Q: Which surface of the target does this binder cover? The target is a GCN5-related N-acetyltransferase from Puniceispirillum, and the binder is a 91-residue minibinder.

Target sequence: MPLMSLITLAPAHEAAIADLDASLFERPFTADALASLFASPAFTGYALVDEAGDIMSYILMNQVLDEAEILSLGTARAEQAKGHACQLLNDTCAVLLERGVCRIYLDVAEANRPARALYARCGFVESGRRLGYYGTAPHRQDAIIMSKALKGIR

Starting binder: MPLFRPPKDEEDLKNYLKLIKSVLKRAHKEIGGKDLSDEEKAKIAKRIVEEEVKKYFKDPELKIGEKRFKGRVLLNISLKDFNFAIIINFR

Computed backbone of the complex, before any changes:
């Protein structure tokens, strides 16, 4: 396996992220949404890259004070099922801890069992629920809040 | 610990991309597969990043924070106008 390093995403990465996000998700970030996100003071993002700098996996987040919310986490289809998502999450947590973050979290649809299982394997736990958060009546779904406490003294 | 402050002008963005590419290439060549201790690899990784940052950015306020993990080193780079993190994986 080639060495997989973590880098910080910058606006020059927007096009590559848009392409990956669109290839992976039914409702991807649009190019305009990504541009706005990268311009936001709250935004931070990371990627696992190979030695050539090609993005294998990426995470998009907002950080406010000592908490970070995951907005998207994706792994290139050719690189899936290789543990990249958990490696990226663990490395991201190490960076965030050094930046004073003590909790990372996300919302996931209750019915999205593969995503819930993934985050559970990566050390996230269910920490809350938002009733009827997704969809419209009569087919609403709850959102499960999954979170991970980062080690550190607050 | 300051929030992420991305490079804003096009020249800094181009230099950032060149810096990252050079760091990754050098780390692979100088550390990859070498029979060196984790401590030695981390020292090499920090030197590579410091040299490449100084090559592309002439910033007297440069600060590099370091945290070592088994098989990895996290480097936090702070410049006057922006900051970023890199984790070099040498396992």
């Amino acid at each position: 396996m080639p060495l997989m390093s973590l880098i910080t995403l910058a606006p020059a990465h927007e096009a590559a992220i848009a392409d990956l996000d669109a290839s992976l998700f039914e409702r991807p970030f649009t190019a305009d949404a990504l541009a706005s996100l990268f311009a936001s003071p709250a935004f931070t993002g990371y990627a696992l890259v190979d030695e050539a700098g090609d993005i294998m996996s990426y995470i998009l987040m907002n950080q406010v004070l000592d908490e970070a919310e995951i907005l998207s986490l994706g792994t290139a289809r050719a690189e899936q099922a290789k543990g990249h998502a958990c490696q990226l999450l663990n490395d991201t947590c190490a960076v965030l801890l050094e930046r004073g973050v003590c909790r990372i979290y996300l919302d996931v649809a209750e019915a999205n069992r593969p995503a819930r299982a993934l985050y559970a394997r990566c050390g996230f736990v269910e920490s809350g629920r938002r009733l009827g958060y997704y969809g419209t009546a009569p087919h609403r779904q709850d959102a499960i809040i999954m979170s991970k406490a980062l080690k550190g003294i607050r | 610990m300051p929030l992420f402050r991305p490079p804003k002008d096009e020249e800094d963005l181009k230099n950032y991309l060149k810096l990252i590419k050079s760091v990754l290439k050098r780390a692979h060549k100088e550390i990859g597969g070498k029979d060196l201790s984790d401590e030695e690899k981390a020292k090499i990784a920090k030197r590579i990043v410091e040299e490449e940052v100084k090559k592309y950015f002439k910033d007297p306020e440069l600060k590099i924070g370091e945290k070592r993990f088994k098989g990895r080193v996290l480097l936090n780079i702070s410049l006057k106008d922006f900051n970023f993190a890199i984790i070099i994986n040498f396992r």

A: It covers the target's first strand, around L6 to T8, and nearby helices, including the one bearing D91, V95 and R99. The binder's third strand pairs with that target strand, and its first helix lies alongside. Every structure and outcome here is a computed prediction rather than a laboratory measurement.

Q: Taking the starting design as the reference, would the binder bind better or worse after A85P?

A: Far worse, the prediction says. A85, in the third strand, forms backbone hydrogen bonds with target T8. Proline keeps the contact with target V95 and adds Y46, but those bonds disappear, as does binder F84's contact with T8. Proline has no amide hydrogen, which plausibly upsets strand pairing in this particular background. The reference stays.

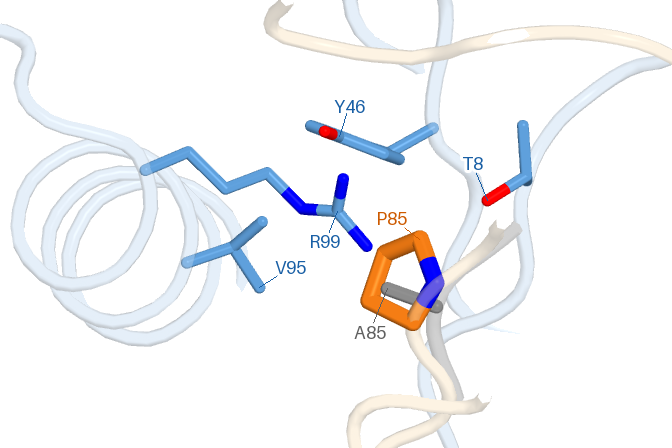
A85P near target T8, Y46 and V95, with the old side chain gray, the new one orange and target residues blue. The close-ups each come from a single predicted structure, whose polar contacts are dashed; the discussion ignores those that don't recur across predictions.

Q: Would L24M count as an affinity-maturing change?

A: No, predicted affinity stays flat. On the first helix, methionine rests against target V49 and E51 as leucine does, and also reaches S5, to which binder N89 gains a backbone hydrogen bond. The additions bring no evident benefit, so L24 stays.

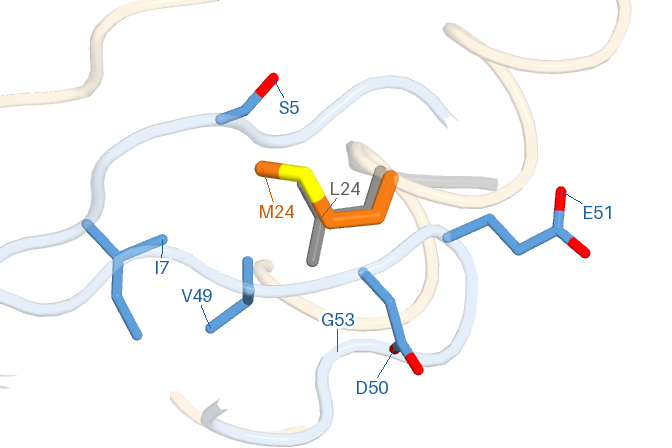
L24M with target S5, V49 and E51.

Q: After N89H, does the binder hold the target more or less avidly?

A: More avidly, as modelled. N89, toward the end of the third strand, hydrogen-bonds to the backbone of target M4. Histidine pairs backbone to backbone with M4, lies against target M4 and Q87, and hydrogen-bonds to D91. It probably helps by tying the strand pairing to the neighbouring target helix. This variant becomes the reference.

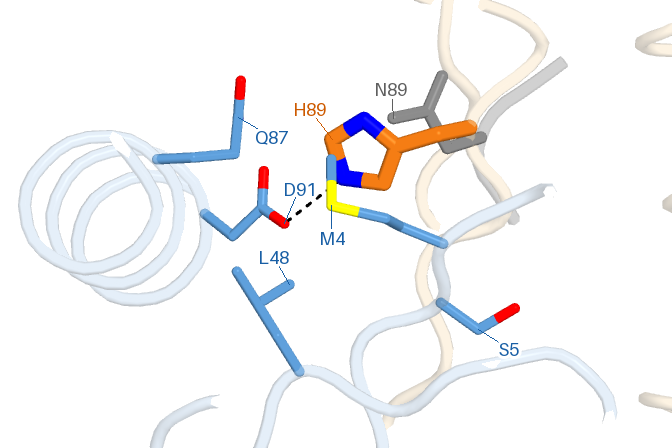
N89H with target M4, Q87 and D91.

Q: What's the verdict on L3T, P7I and F84Y together?

A: Unfavourable, with much weaker predicted binding. In the reference, L3 in the opening loop touches target Q63, P7 has no consistent partner, and F84 in the third strand meets target T8. The variant cannot be placed reliably on the target, so there are no new contacts to read, and no single substitution can be blamed. None is kept.

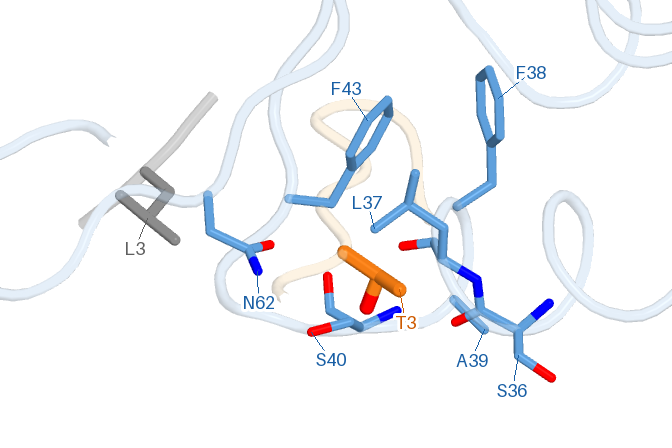
L3T, with the variant laid onto the reference pose, near target F38, A39 and F43.

Q: How would L3F change the interaction with the target?

A: It isn't expected to change it. Phenylalanine touches target Q63 just as leucine does, and the larger ring finds no further partner. The reference keeps L3.

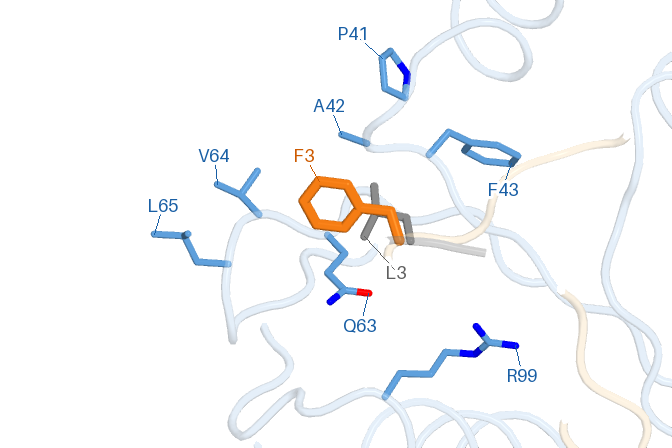
L3F with target P41, A42 and Q63.

Q: Would binding be better or worse with L13F, L17Y and L74P?

A: Far worse, by the prediction. Binder L13 and L17, on the first helix, touch target A12, while L74, in the second strand, lies against target V95 and E98. No dependable bound arrangement emerges for the variant. Proline may disrupt the strand, or the aromatic rings may crowd the helix contact, but these effects cannot be separated. The reference stands.

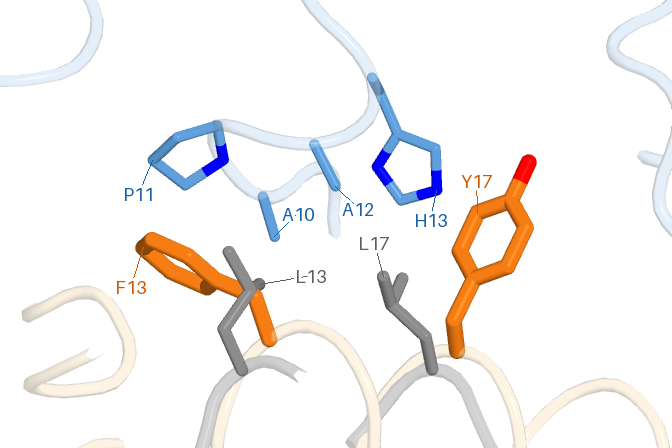
L13F and L17Y with target P11, A12 and H13.

Q: Does F4T qualify as affinity maturation?

A: Yes, computed affinity improves. F4, in the opening loop, rests on target T8 and T44. Threonine keeps the T8 contact and hydrogen-bonds to target Y46 and R99, suggesting that a small hydroxyl side chain suits this polar patch better than a hydrophobic ring. Binder P6 also comes to touch target T8, and binder H28 target P2. The new reference carries T4 and H89.

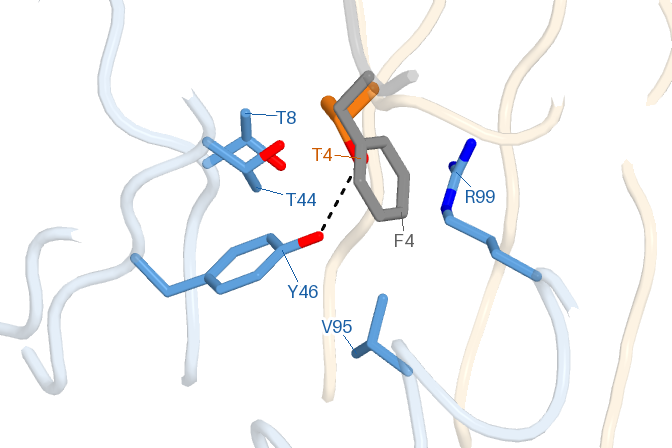
F4T with target T8, Y46 and R99.

Q: With P2G, is binding more or less avid?

A: Apparently neither, as modelled binding looks unchanged. This loop position hydrogen-bonds to target R99 through its backbone, which glycine does too, so the proline ring seems dispensable. The substitution is not adopted.

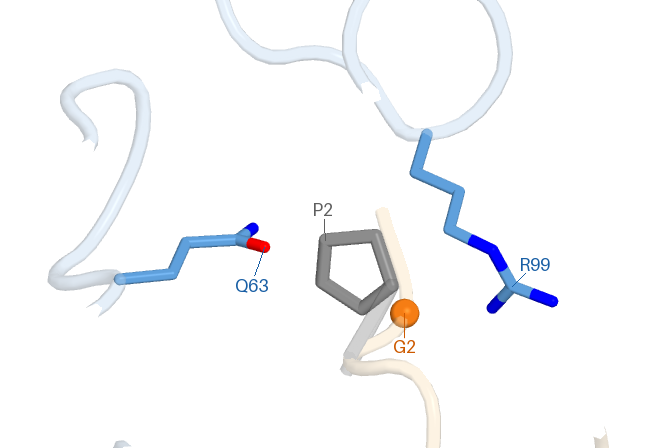
P2G with target Q63 and R99.

Q: What's the verdict on L3K?

A: Neutral, with predicted binding unchanged. Lysine takes over leucine's contact with target Q63, perhaps through its long aliphatic stem, and its amino group finds no partner in this variant. The reference stays as it is.

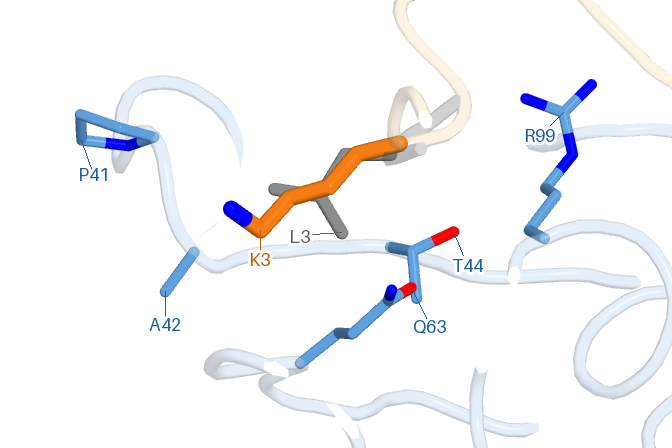
L3K with target P41, T44 and Q63.

Q: How would L3K, L13Q and A85P together change the interaction?

A: They are predicted to strengthen it. K3 still touches target Q63, but also meets A42 and hydrogen-bonds to T44 and the backbones of P41 and F43. Where L13 leans on target P11 and A12, Q13 keeps P11 and hydrogen-bonds to the A12 backbone. P85 gives up alanine's backbone pairing with target T8, yet retains a backbone hydrogen bond to that residue and sits against Y46 and V95. Binder T4 also settles against target Y46, while binder L17, K67 and I87 lose their packing with target A12, E98 and V95, respectively.

L3K alone is neutral and A85P alone is very damaging in the starting design, so context seems to matter. The earlier T4 and H89 may help accommodate proline, but no single substitution can take the credit. All three enter the reference.

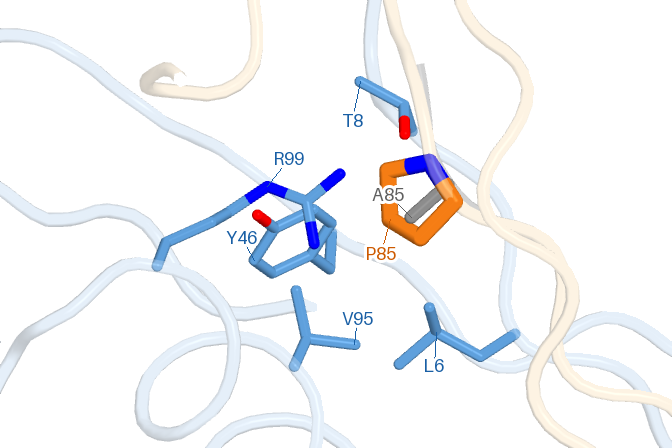
A85P with target T8, Y46 and V95.

Q: Would the binder do better or worse after Y16I?

A: Predicted binding is far worse. Y16, on the first helix, hydrogen-bonds to the backbone of target T8 and touches A10. With isoleucine, the binder has no reliable placement. The shorter side chain lacks both the ring and the hydroxyl, and so probably removes an anchor. Y16 stays.

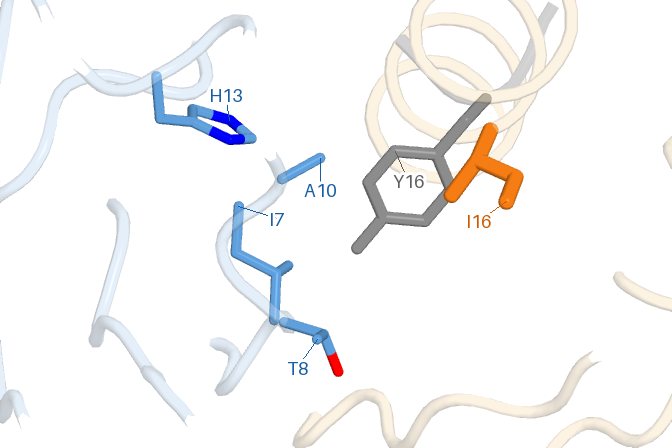
Y16I, with the variant laid onto the reference pose, near target I7, T8 and A10.

Q: Would N83H be considered affinity-maturing?

A: No, expected affinity stays level. N83, in the third strand, hydrogen-bonds to target R99, whereas histidine makes no lasting contact. Binder K3 trades its bonds to target F43 and T44 for one to the Q63 backbone, and binder L17 and K67 regain their packing with target A12 and E98. These shifts may offset each other. N83 is retained.

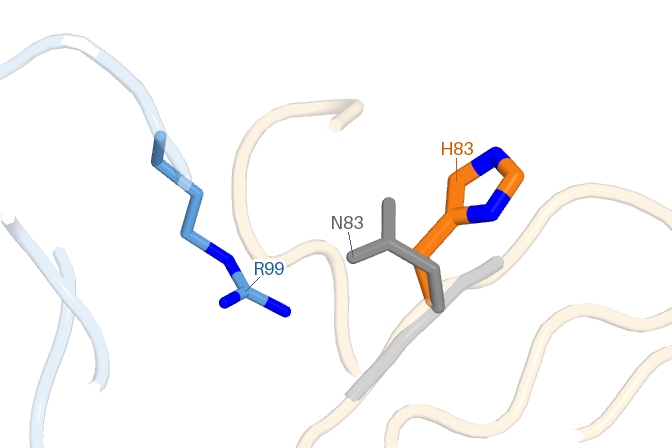
N83H with target R99.

Q: After I20R, does it bind more or less avidly?

A: Much less avidly, in the prediction. I20, a helical turn from Y16, lies against target I7, and the arginine variant yields no trustworthy complex. A long, charged side chain is probably a poor match for this hydrophobic contact. The reference keeps I20.

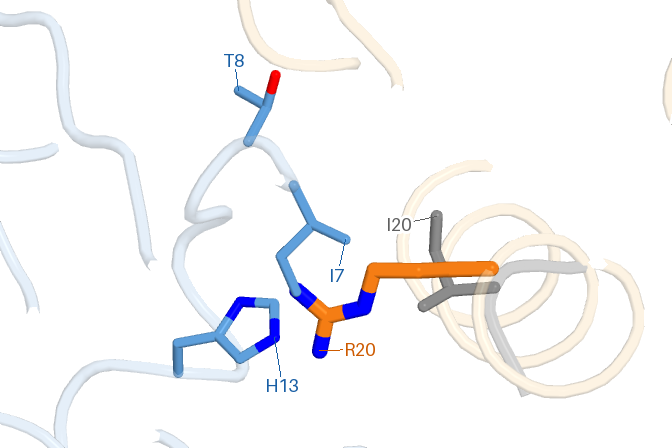
I20R, with the variant laid onto the reference pose, near target I7, T8 and H13.

Q: What's the verdict on R68F, N76D and N83E?

A: Unfavourable, with far weaker computed binding. Binder position 68, in the first strand, has no stable target contact before or after. N76 and N83, in the second and third strands, hydrogen-bond to target R99, and neither acidic replacement engages it, despite the complementary charge. Binder M1 also loses R99, and P85 its bond to target T8. Since N83H gives up an R99 bond without penalty, the broader loss around R99 may be what matters, though R68F could contribute. None is carried forward.

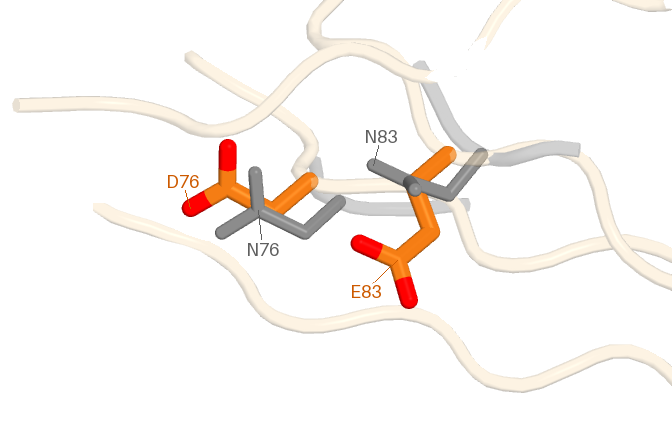
N76D and N83E, with the reference binder laid onto the variant's pose.

Q: How would R72Y affect the interaction?

A: It is predicted to make little difference. R72, in the second strand, forms a salt bridge with target D91, while tyrosine only grazes A94. Binder F69 loses its contact with A94, but binder H89 gains packing against D91, and L17 against target A12. The salt bridge seems replaceable here, and the reference is unchanged.

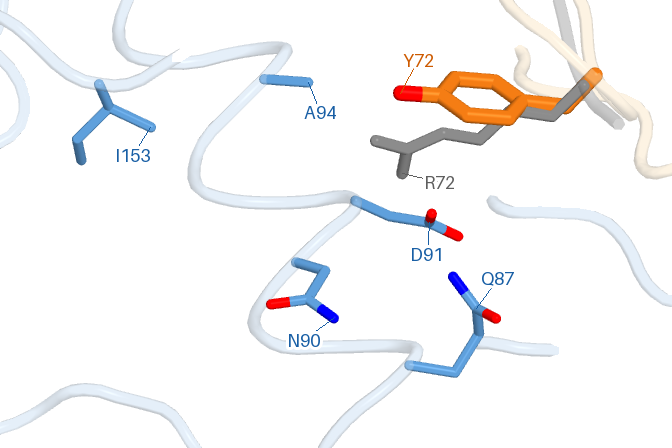
R72Y with target D91 and A94.

Q: Which design comes out best overall?

A: The one carrying L3K, F4T, L13Q, A85P and N89H. It is predicted to bind far better than the start, with a confidently modelled interface.

Final binder: MPKTRPPKDEEDQKNYLKLIKSVLKRAHKEIGGKDLSDEEKAKIAKRIVEEEVKKYFKDPELKIGEKRFKGRVLLNISLKDFNFPIIIHFR

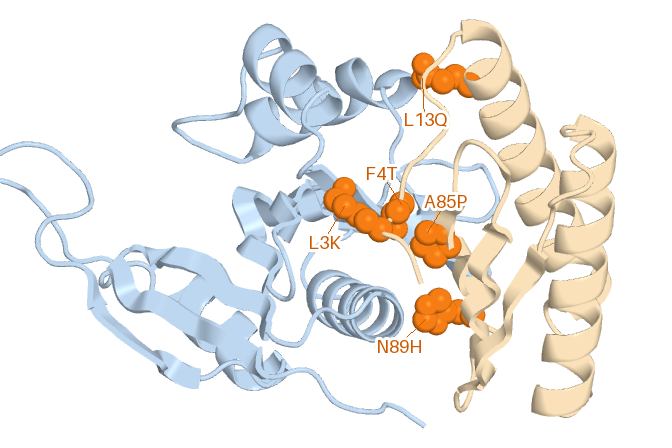
The whole final complex, with the target pale blue, the binder pale orange and side chains that differ from the start as orange spheres.

Q: What does this target want from a binder?

A: The predictions favour a strand that pairs with the target's first strand, with binder I87 opposite L6 and a histidine at 89 linking target M4 to D91. On the binder's helix, they favour tyrosine at 16 to reach the T8 backbone and a hydrophobic residue at 20 against target I7. In the opening loop, threonine at 4 suits target Y46 and R99. Binder K3, Q13 and P85 are supported only as a set, while positions 2, 24, 72 and 83 each tolerate the single substitution tried.

They disfavour isoleucine at 16, arginine at 20 and proline at 85 alone in the starting design. The combinations containing L74P, acids at 76 and 83, or L3T with P7I and F84Y are also best avoided, though the responsible substitution in each remains uncertain.